# A nanobody against the DAGKc domain of human diacylglycerol kinase theta

This site on the DAGKc domain of human diacylglycerol kinase theta poses a problem of mixed chemistry. Leucine and phenylalanine side chains lie among charged residues and stretches of open backbone, so a binder must cover nonpolar surface while leaving polar groups with either water or a new partner. Every structure and binding outcome described here comes from prediction, and none from measurement.

Target sequence: PDSCPLLVFVNPKSGGLKGRDLLCSFRKLLNPHQVFDLTNGGPLPGLHLFSQVPCFRVLVCGGDGTVGWVLGALEETRYRLACPEPSVAILPLGTGNDLGRVLRWGAGYSGEDPFSVLLSVDEADAVLMDRWTILLDA

Starting nanobody sequence: QLQLVESGGGLVQAGGSLRLSCTASGSANRMGWFRQGPGKEREFVASIDVGDGSTYYADSVKGRFTISRDNAKNTLYLQMNSLKSEDTAVYYCAALRPYPNLGIRGHWGKGTRVTVSS

Structure prediction before any mutation:
């Protein structure tokens, strides 16, 4: 297929007002049912919705703690997912976003149009955003 | 496959105006313009929501550029006024197409060159 479903997690408390504005914008650009507010039940509701999807991608918007939270949830639910290793893209919303620097997202989200963010996610190779690819790059 | 064809680029003096066009072969939910100047990364210029017509602009072009769309012709426009040498770039049309399976796919044109002389 030409496109895998995208599961979007946003921490609206990250980056001051940036997270909240981004959540609203993604819900307008995408089907609202694929965009999840992490303050509302964490990553599990989204992972449950996507559990039967054989191929999907994840976009995580937040700081390092948020990313760790989602990646941890992915690891804990891997055995229940039809897609056990979805590729993960990270949009850093806070300071000290070390994973964003490794994944070439730079120092963080500075208010760019969410349309351009989603186009970047589509252009990025799954390998660069795969959690295991990050750990195995040598 | 959604095809995007830009036109309207060219050489223009600073302070002048130019209108870019992008004709799409199919439907998309959001369309916009990006540009890549010499030695620079591609940057966002403007976008428009095809459904409700909401527009968004990069700060560097607000007040000078206007994005619009003709739904009947499936054509996106960028009216560029008060052009500056910093606006020199290849301008790309882009579209985002969501799928019923909750996927997304971006589509890009080949670009049209705009050169602003001082």
């Amino acid at each position: 297929p030409d496109s895998c479903p995208l599961l979007v997690f946003v921490n609206p408390k990250s980056g001051g007002l940036k997270g909240r504005d981004l959540l609203c914008s993604f819900r307008k650009l995408l089907n609202p049912h694929q965009v999840f507010d992490l303050t509302n039940g964490g990553p599990l509701p989204g992972l449950h919705l996507f559990s039967q999807v054989p191929c999907f991608r994840v976009l995580v918007c937040g700081g390092d703690g948020t990313v760790g939270w989602v990646l941890g949830a992915l690891e804990e639910t891997r055995y229940r997912l039809a897609c056990p290793e979805p590729s993960v893209a990270i949009l850093p919303l806070g300071t000290g976003n070390d994973l964003g620097r490794v994944l070439r997202w730079g120092a963080g989200y500075s208010g760019e149009d969410p349309f351009s963010v989603l186009l970047s996610v589509d252009e990025a190779d799954a390998v660069l955003m795969d959690r295991w690819t990050i750990l195995l790059d040598a | 496959q959604l095809q995007l064809v830009e036109s309207g680029g060219g050489l223009v003096q600073a302070g002048g105006s130019l209108r870019l066009s992008c004709t799409a072969s199919g439907s998309a939910n959001r369309m916009g313009w990006f540009r890549q100047g010499p030695g620079k990364e591609r940057e966002f210029v403007a976008s428009i929501d095809v459904g409700d017509g909401s527009t968004y602009y990069a700060d560097s072009v607000k007040g000078r550029f206007t994005i619009s769309r003709d739904n009947a012709k499936n054509t996106l426009y960028l009216q560029m006024n008060s052009l500056k040498s910093e606006d020199t770039a290849v301008y790309y049309c882009a579209a985002l197409r969501p799928y019923p399976n909750l996927g997304i796919r971006g589509h890009w044109g080949k670009g049209t060159r705009v050169t602003v002389s001082s």

Numbering is sequential along each chain and follows no antibody scheme. Residues belong to the nanobody unless marked as the target's.

In the starting model, R30, F34 and L96 gather around target F115, while the third binding loop, CDR3, reaches target S3 and L6. Salt bridges join D52 to target K28 and R42 to target E123. Each step makes one substitution in the template, the best design so far, and is judged against it.

## 1. L96F

With L96F, near the start of CDR3, predicted affinity falls. Leucine rests against F115 and L118 on a target helix, whereas the phenylalanine variant cannot be placed on the target with confidence. The rigid ring may be too large for the space, although no reliable contacts are available to confirm this. L96 stays.

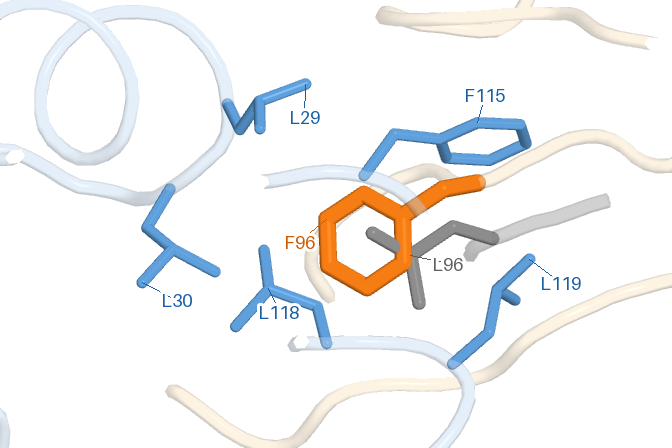
L96F, with the old side chain in gray, the new one in orange and target L29, L30, F115, L118 and L119 in blue. The close-ups each come from a single predicted structure, whose polar contacts are dashed; only those that persist from model to model count as bonds in the text.

## 2. G51N

G51N, in CDR2, leaves predicted binding unchanged. Neither glycine nor asparagine keeps a lasting contact with the target, so the added amide probably faces water. Elsewhere, Y56 gains a hydrogen bond to the backbone of target G111 and L96 reaches target L119, without evident benefit. The template keeps glycine.

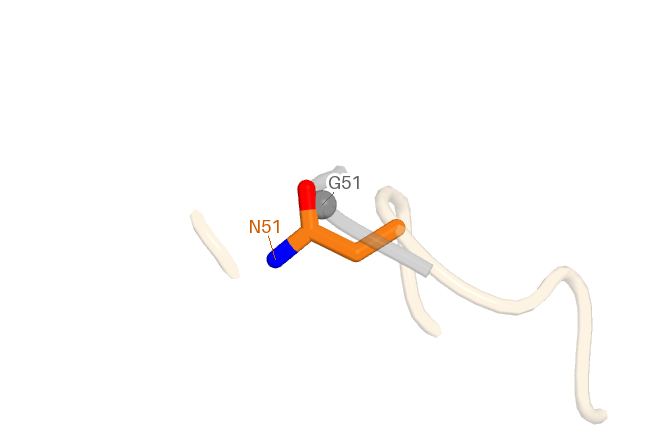
G51N, with no target residue near enough to be drawn.

## 3. R105N

R105N, late in CDR3, is computed to be favorable. Arginine's salt bridge to target D2 gives way to a backbone hydrogen bond with target S3. I104 also gains contact with target V121 and D122, and L96 with target L29, while Y99 leaves target S3. An exposed salt bridge is often worth little, and the shorter side chain may let the loop settle better. N105 enters the template.

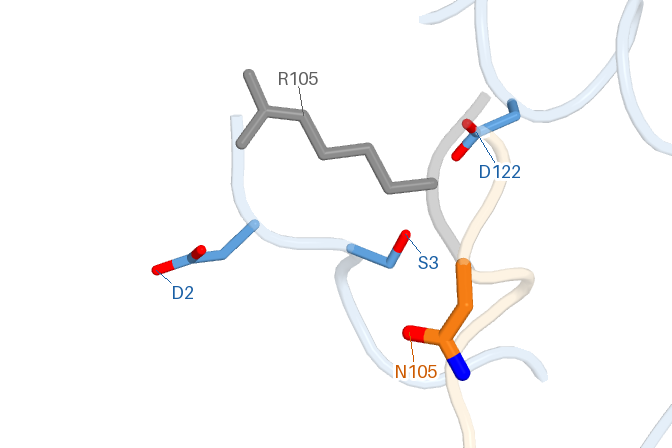
R105N beside target D2, S3 and D122.

## 4. Y99L

The CDR3 substitution Y99L is predicted to be tolerated, with no gain. Tyrosine lies against target L30 and N31; leucine covers both and adds target L29, while N105 loses its hydrogen bond to target S3. This patch seems to need neither the ring nor its hydroxyl. Y99 is retained.

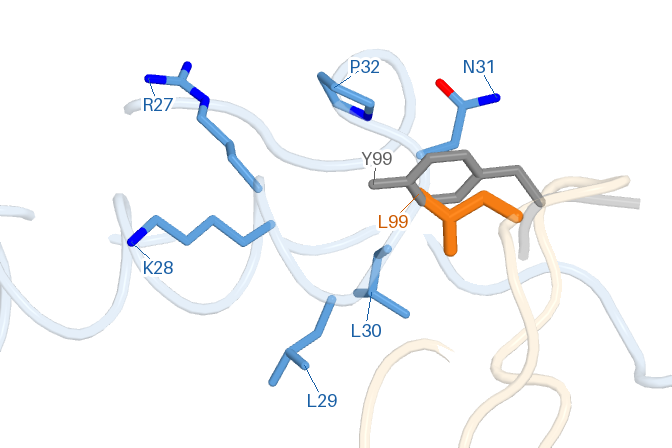
Y99L with target R27, K28, L29, L30, N31 and P32.

## 5. P98V

With P98V, one position earlier, predicted affinity rises. Proline has no consistent partner, but valine meets target L30. S54 and Y56 also form hydrogen bonds to target K28, although S47 loses its bond to target D113 and I104 withdraws from target V121 and D122. The benefit may come from the new nonpolar contact, from freeing the backbone of proline's constraint, or from both. V98 is carried forward.

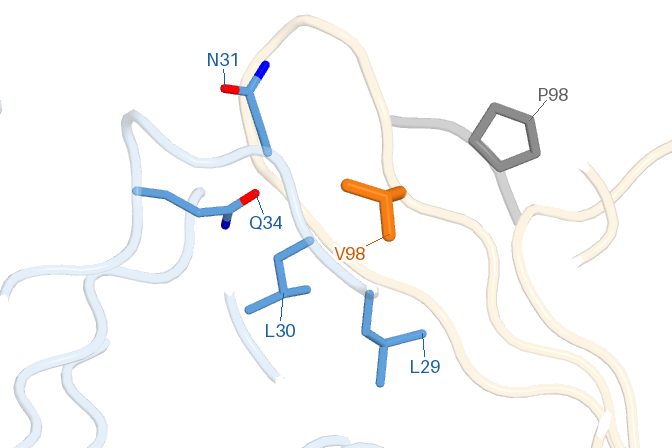
P98V near target L29, L30, N31 and Q34, with the old binder laid onto the new pose.

## 6. A95M

After A95M, at the base of CDR3, predicted binding is unchanged. Alanine only grazes target F115 and L119, and methionine does no more despite its length, which suggests that the side chain points away from them. R30 loses contact with target L29. The template keeps A95.

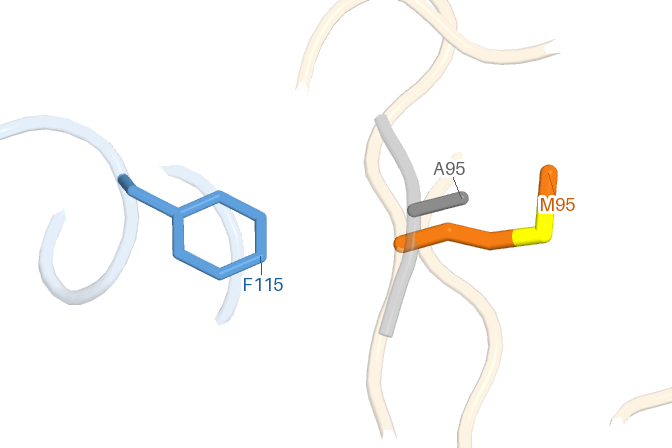
A95M beside target F115.

## 7. L102F

L102F, in the middle of CDR3, ranks higher than the template. Leucine sits among target P5, N31, Q34 and F50, with backbone hydrogen bonds to target L6 and Q34. Phenylalanine preserves all of these and also reaches target H33, while S47 regains its bond to target D113. The broader ring probably fills this recess more fully without disturbing the backbone pairing. The exchange is the same as in step 1, so its value evidently depends on the surroundings. F102 joins the template.

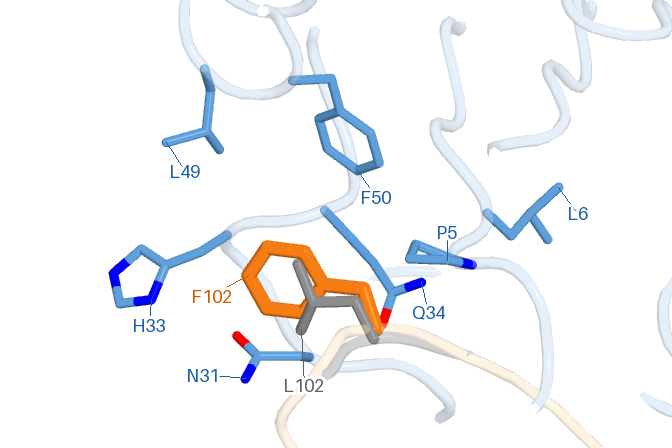
L102F among target P5, L6, N31, H33, Q34, L49 and F50.

## 8. I104L

I104L, farther along CDR3, reduces predicted binding. Isoleucine contacts target L6 and L118 and makes a backbone hydrogen bond to target S3. Leucine keeps target L6, trades target L118 for D122, and loses the hydrogen bond. New contacts from Y99 to target P1 and from F102 to target L49 do not compensate. Because the two residues are isomers, shape is the likely cause. I104 remains.

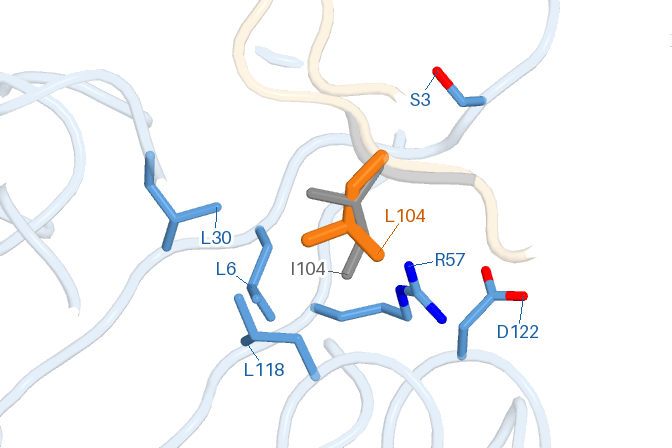
I104L with target S3, L6, L30, R57, L118 and D122.

## 9. A94E

A94E, at the foot of CDR3, is predicted to be severely damaging. Alanine only skims target F115 and L119, whereas glutamate presses against the latter. A carboxylate beside leucine probably sheds water without gaining a polar partner. Elsewhere, I104 gains a backbone hydrogen bond to target R57, but S54 and Y56 release target K28 and L96 leaves target L29. The substitution is dropped.

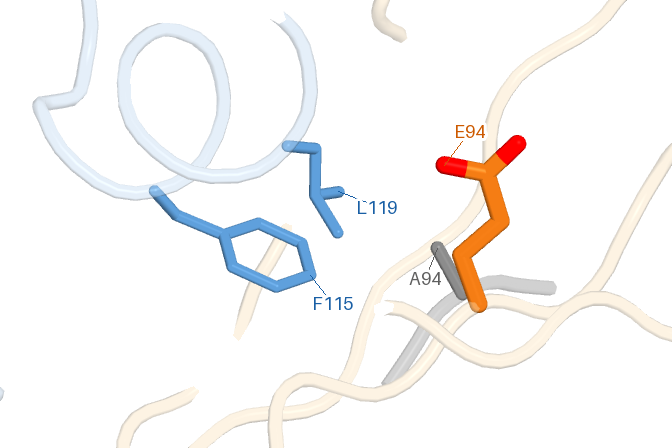
A94E next to target F115 and L119.

## 10. A95E

The neighboring substitution A95E ranks slightly lower than the template. Like alanine and methionine, glutamate here makes only glancing contact with target F115 and L119. Y99 meanwhile gains packing and a hydrogen bond with target D2. These contacts do not explain the small loss, though charge near a nonpolar patch may carry a mild cost. A95 is kept.

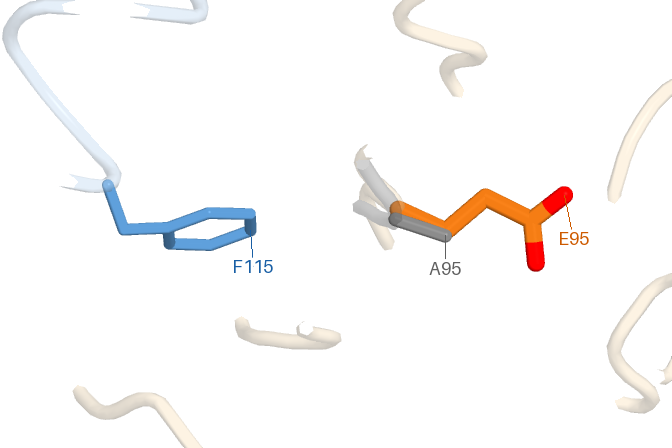
A95E beside target F115.

## 11. I104H

With I104H, predicted affinity falls. Histidine retains the backbone bond to target S3 and the contact with target L118, trades target L6 for V121, and adds hydrogen bonds to target R57 and the backbone of target L118. Distant contacts also shift: E41 gains a salt bridge to target R104, for example, while Y56 loses its bond to target K28. The new hydrogen bonds may not repay the cost of burying a polar ring in place of isoleucine. The template is unaltered.

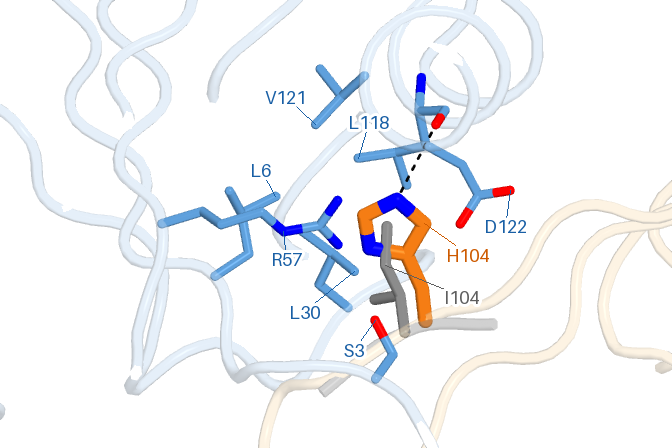
I104H among target S3, L6, L30, R57, L118, V121 and D122.

## 12. I104S

I104S is computed to be unfavorable. Serine gives up isoleucine's packing against target L6 and L118 and its backbone hydrogen bond, and merely brushes target S3, C4 and D122. Added contacts from F44 to target S116 and from N105 to target S3 do not offset this. The small polar side chain probably leaves a nonpolar space unfilled, and isoleucine stays.

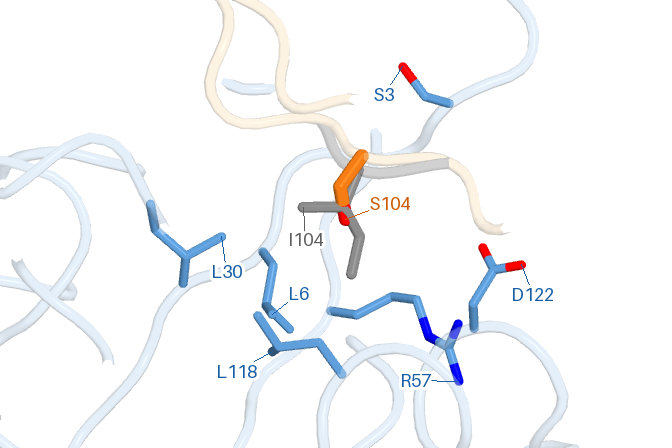
I104S with target S3, L6, L30, R57, L118 and D122.

## 13. G32D

G32D, on the strand following CDR1, ranks far lower than the template. Glycine lies just within reach of target F115, and with aspartate the prediction yields no dependable arrangement of the complex. Glycine may leave room for the target's ring, but this variant cannot separate the effect of bulk from that of charge. G32 is retained.

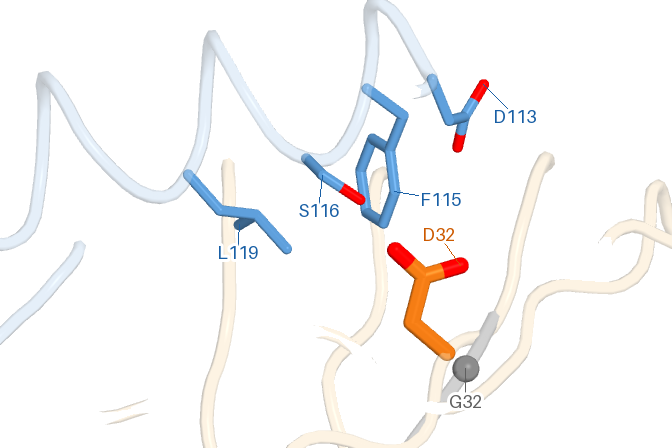
G32D near target D113, F115, S116 and L119, with the old binder laid onto the new pose.

## 14. S47N

S47N, on the strand leading into CDR2, ranks level with the template. Serine touches target F115 and hydrogen-bonds to target D113; asparagine keeps only the former contact. R30 loses its salt bridge to target D113, and D52 and S54 their links to target K28. Gains elsewhere may balance these losses, including a hydrogen bond from R42 to the backbone of target G108 and contact between A94 and target F115. S47 stays.

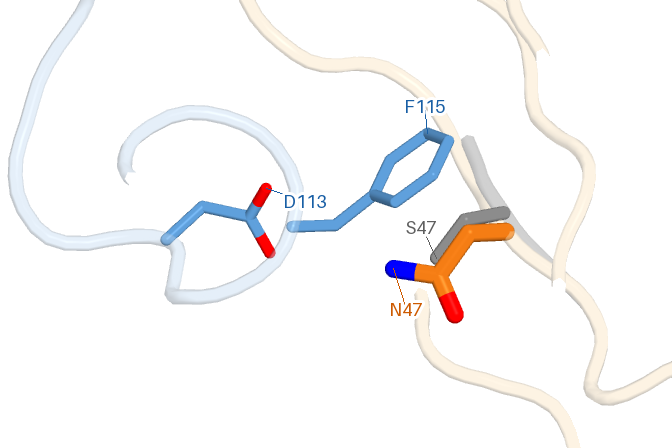
S47N beside target D113 and F115.

## The resulting design

The best design carries P98V/L102F/R105N. It ranks far higher than the starting nanobody, and its interface is predicted with confidence.

Final nanobody sequence: QLQLVESGGGLVQAGGSLRLSCTASGSANRMGWFRQGPGKEREFVASIDVGDGSTYYADSVKGRFTISRDNAKNTLYLQMNSLKSEDTAVYYCAALRVYPNFGINGHWGKGTRVTVSS

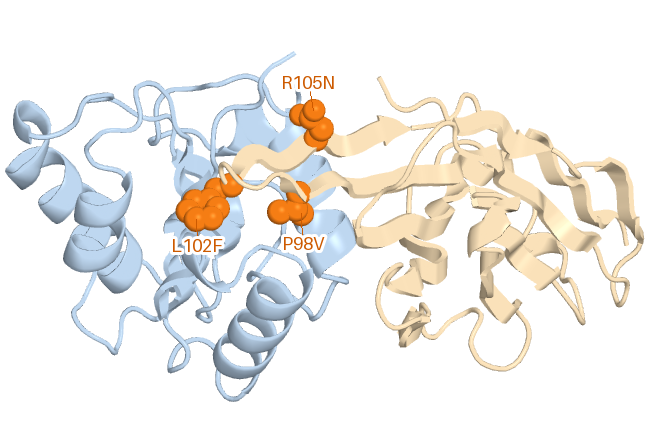
The whole final complex, with the target in pale blue, the binder in pale orange and the side chains that differ from the start as orange spheres.

## What this target wants from a binder

The predictions favor close nonpolar cover of target F115, L118 and L119, supplied by F34, L96 and W108. Around it, R30 and S47 pair with target D113, R42 with target E123, and D52, S54 and Y56 with target K28. Several of these polar links come and go without tracking the outcome.

In CDR3, the models prefer valine at 98 against target L30, phenylalanine at 102 beside target H33 and F50, and isoleucine at 104 between target L6 and L118. Backbone hydrogen bonds from F102, I104 and G106 secure the loop. Asparagine is preferred to arginine at 105, though it keeps no steady contact in the final model. Positions 47, 51 and 99 accept the substitutions tried, as does 95 with methionine, but gain nothing.

The predictions argue against phenylalanine at 96 and against leucine, histidine or serine at 104. Most strongly, they disfavor acidic side chains in place of the small G32 and A94, beside the target's nonpolar helix face.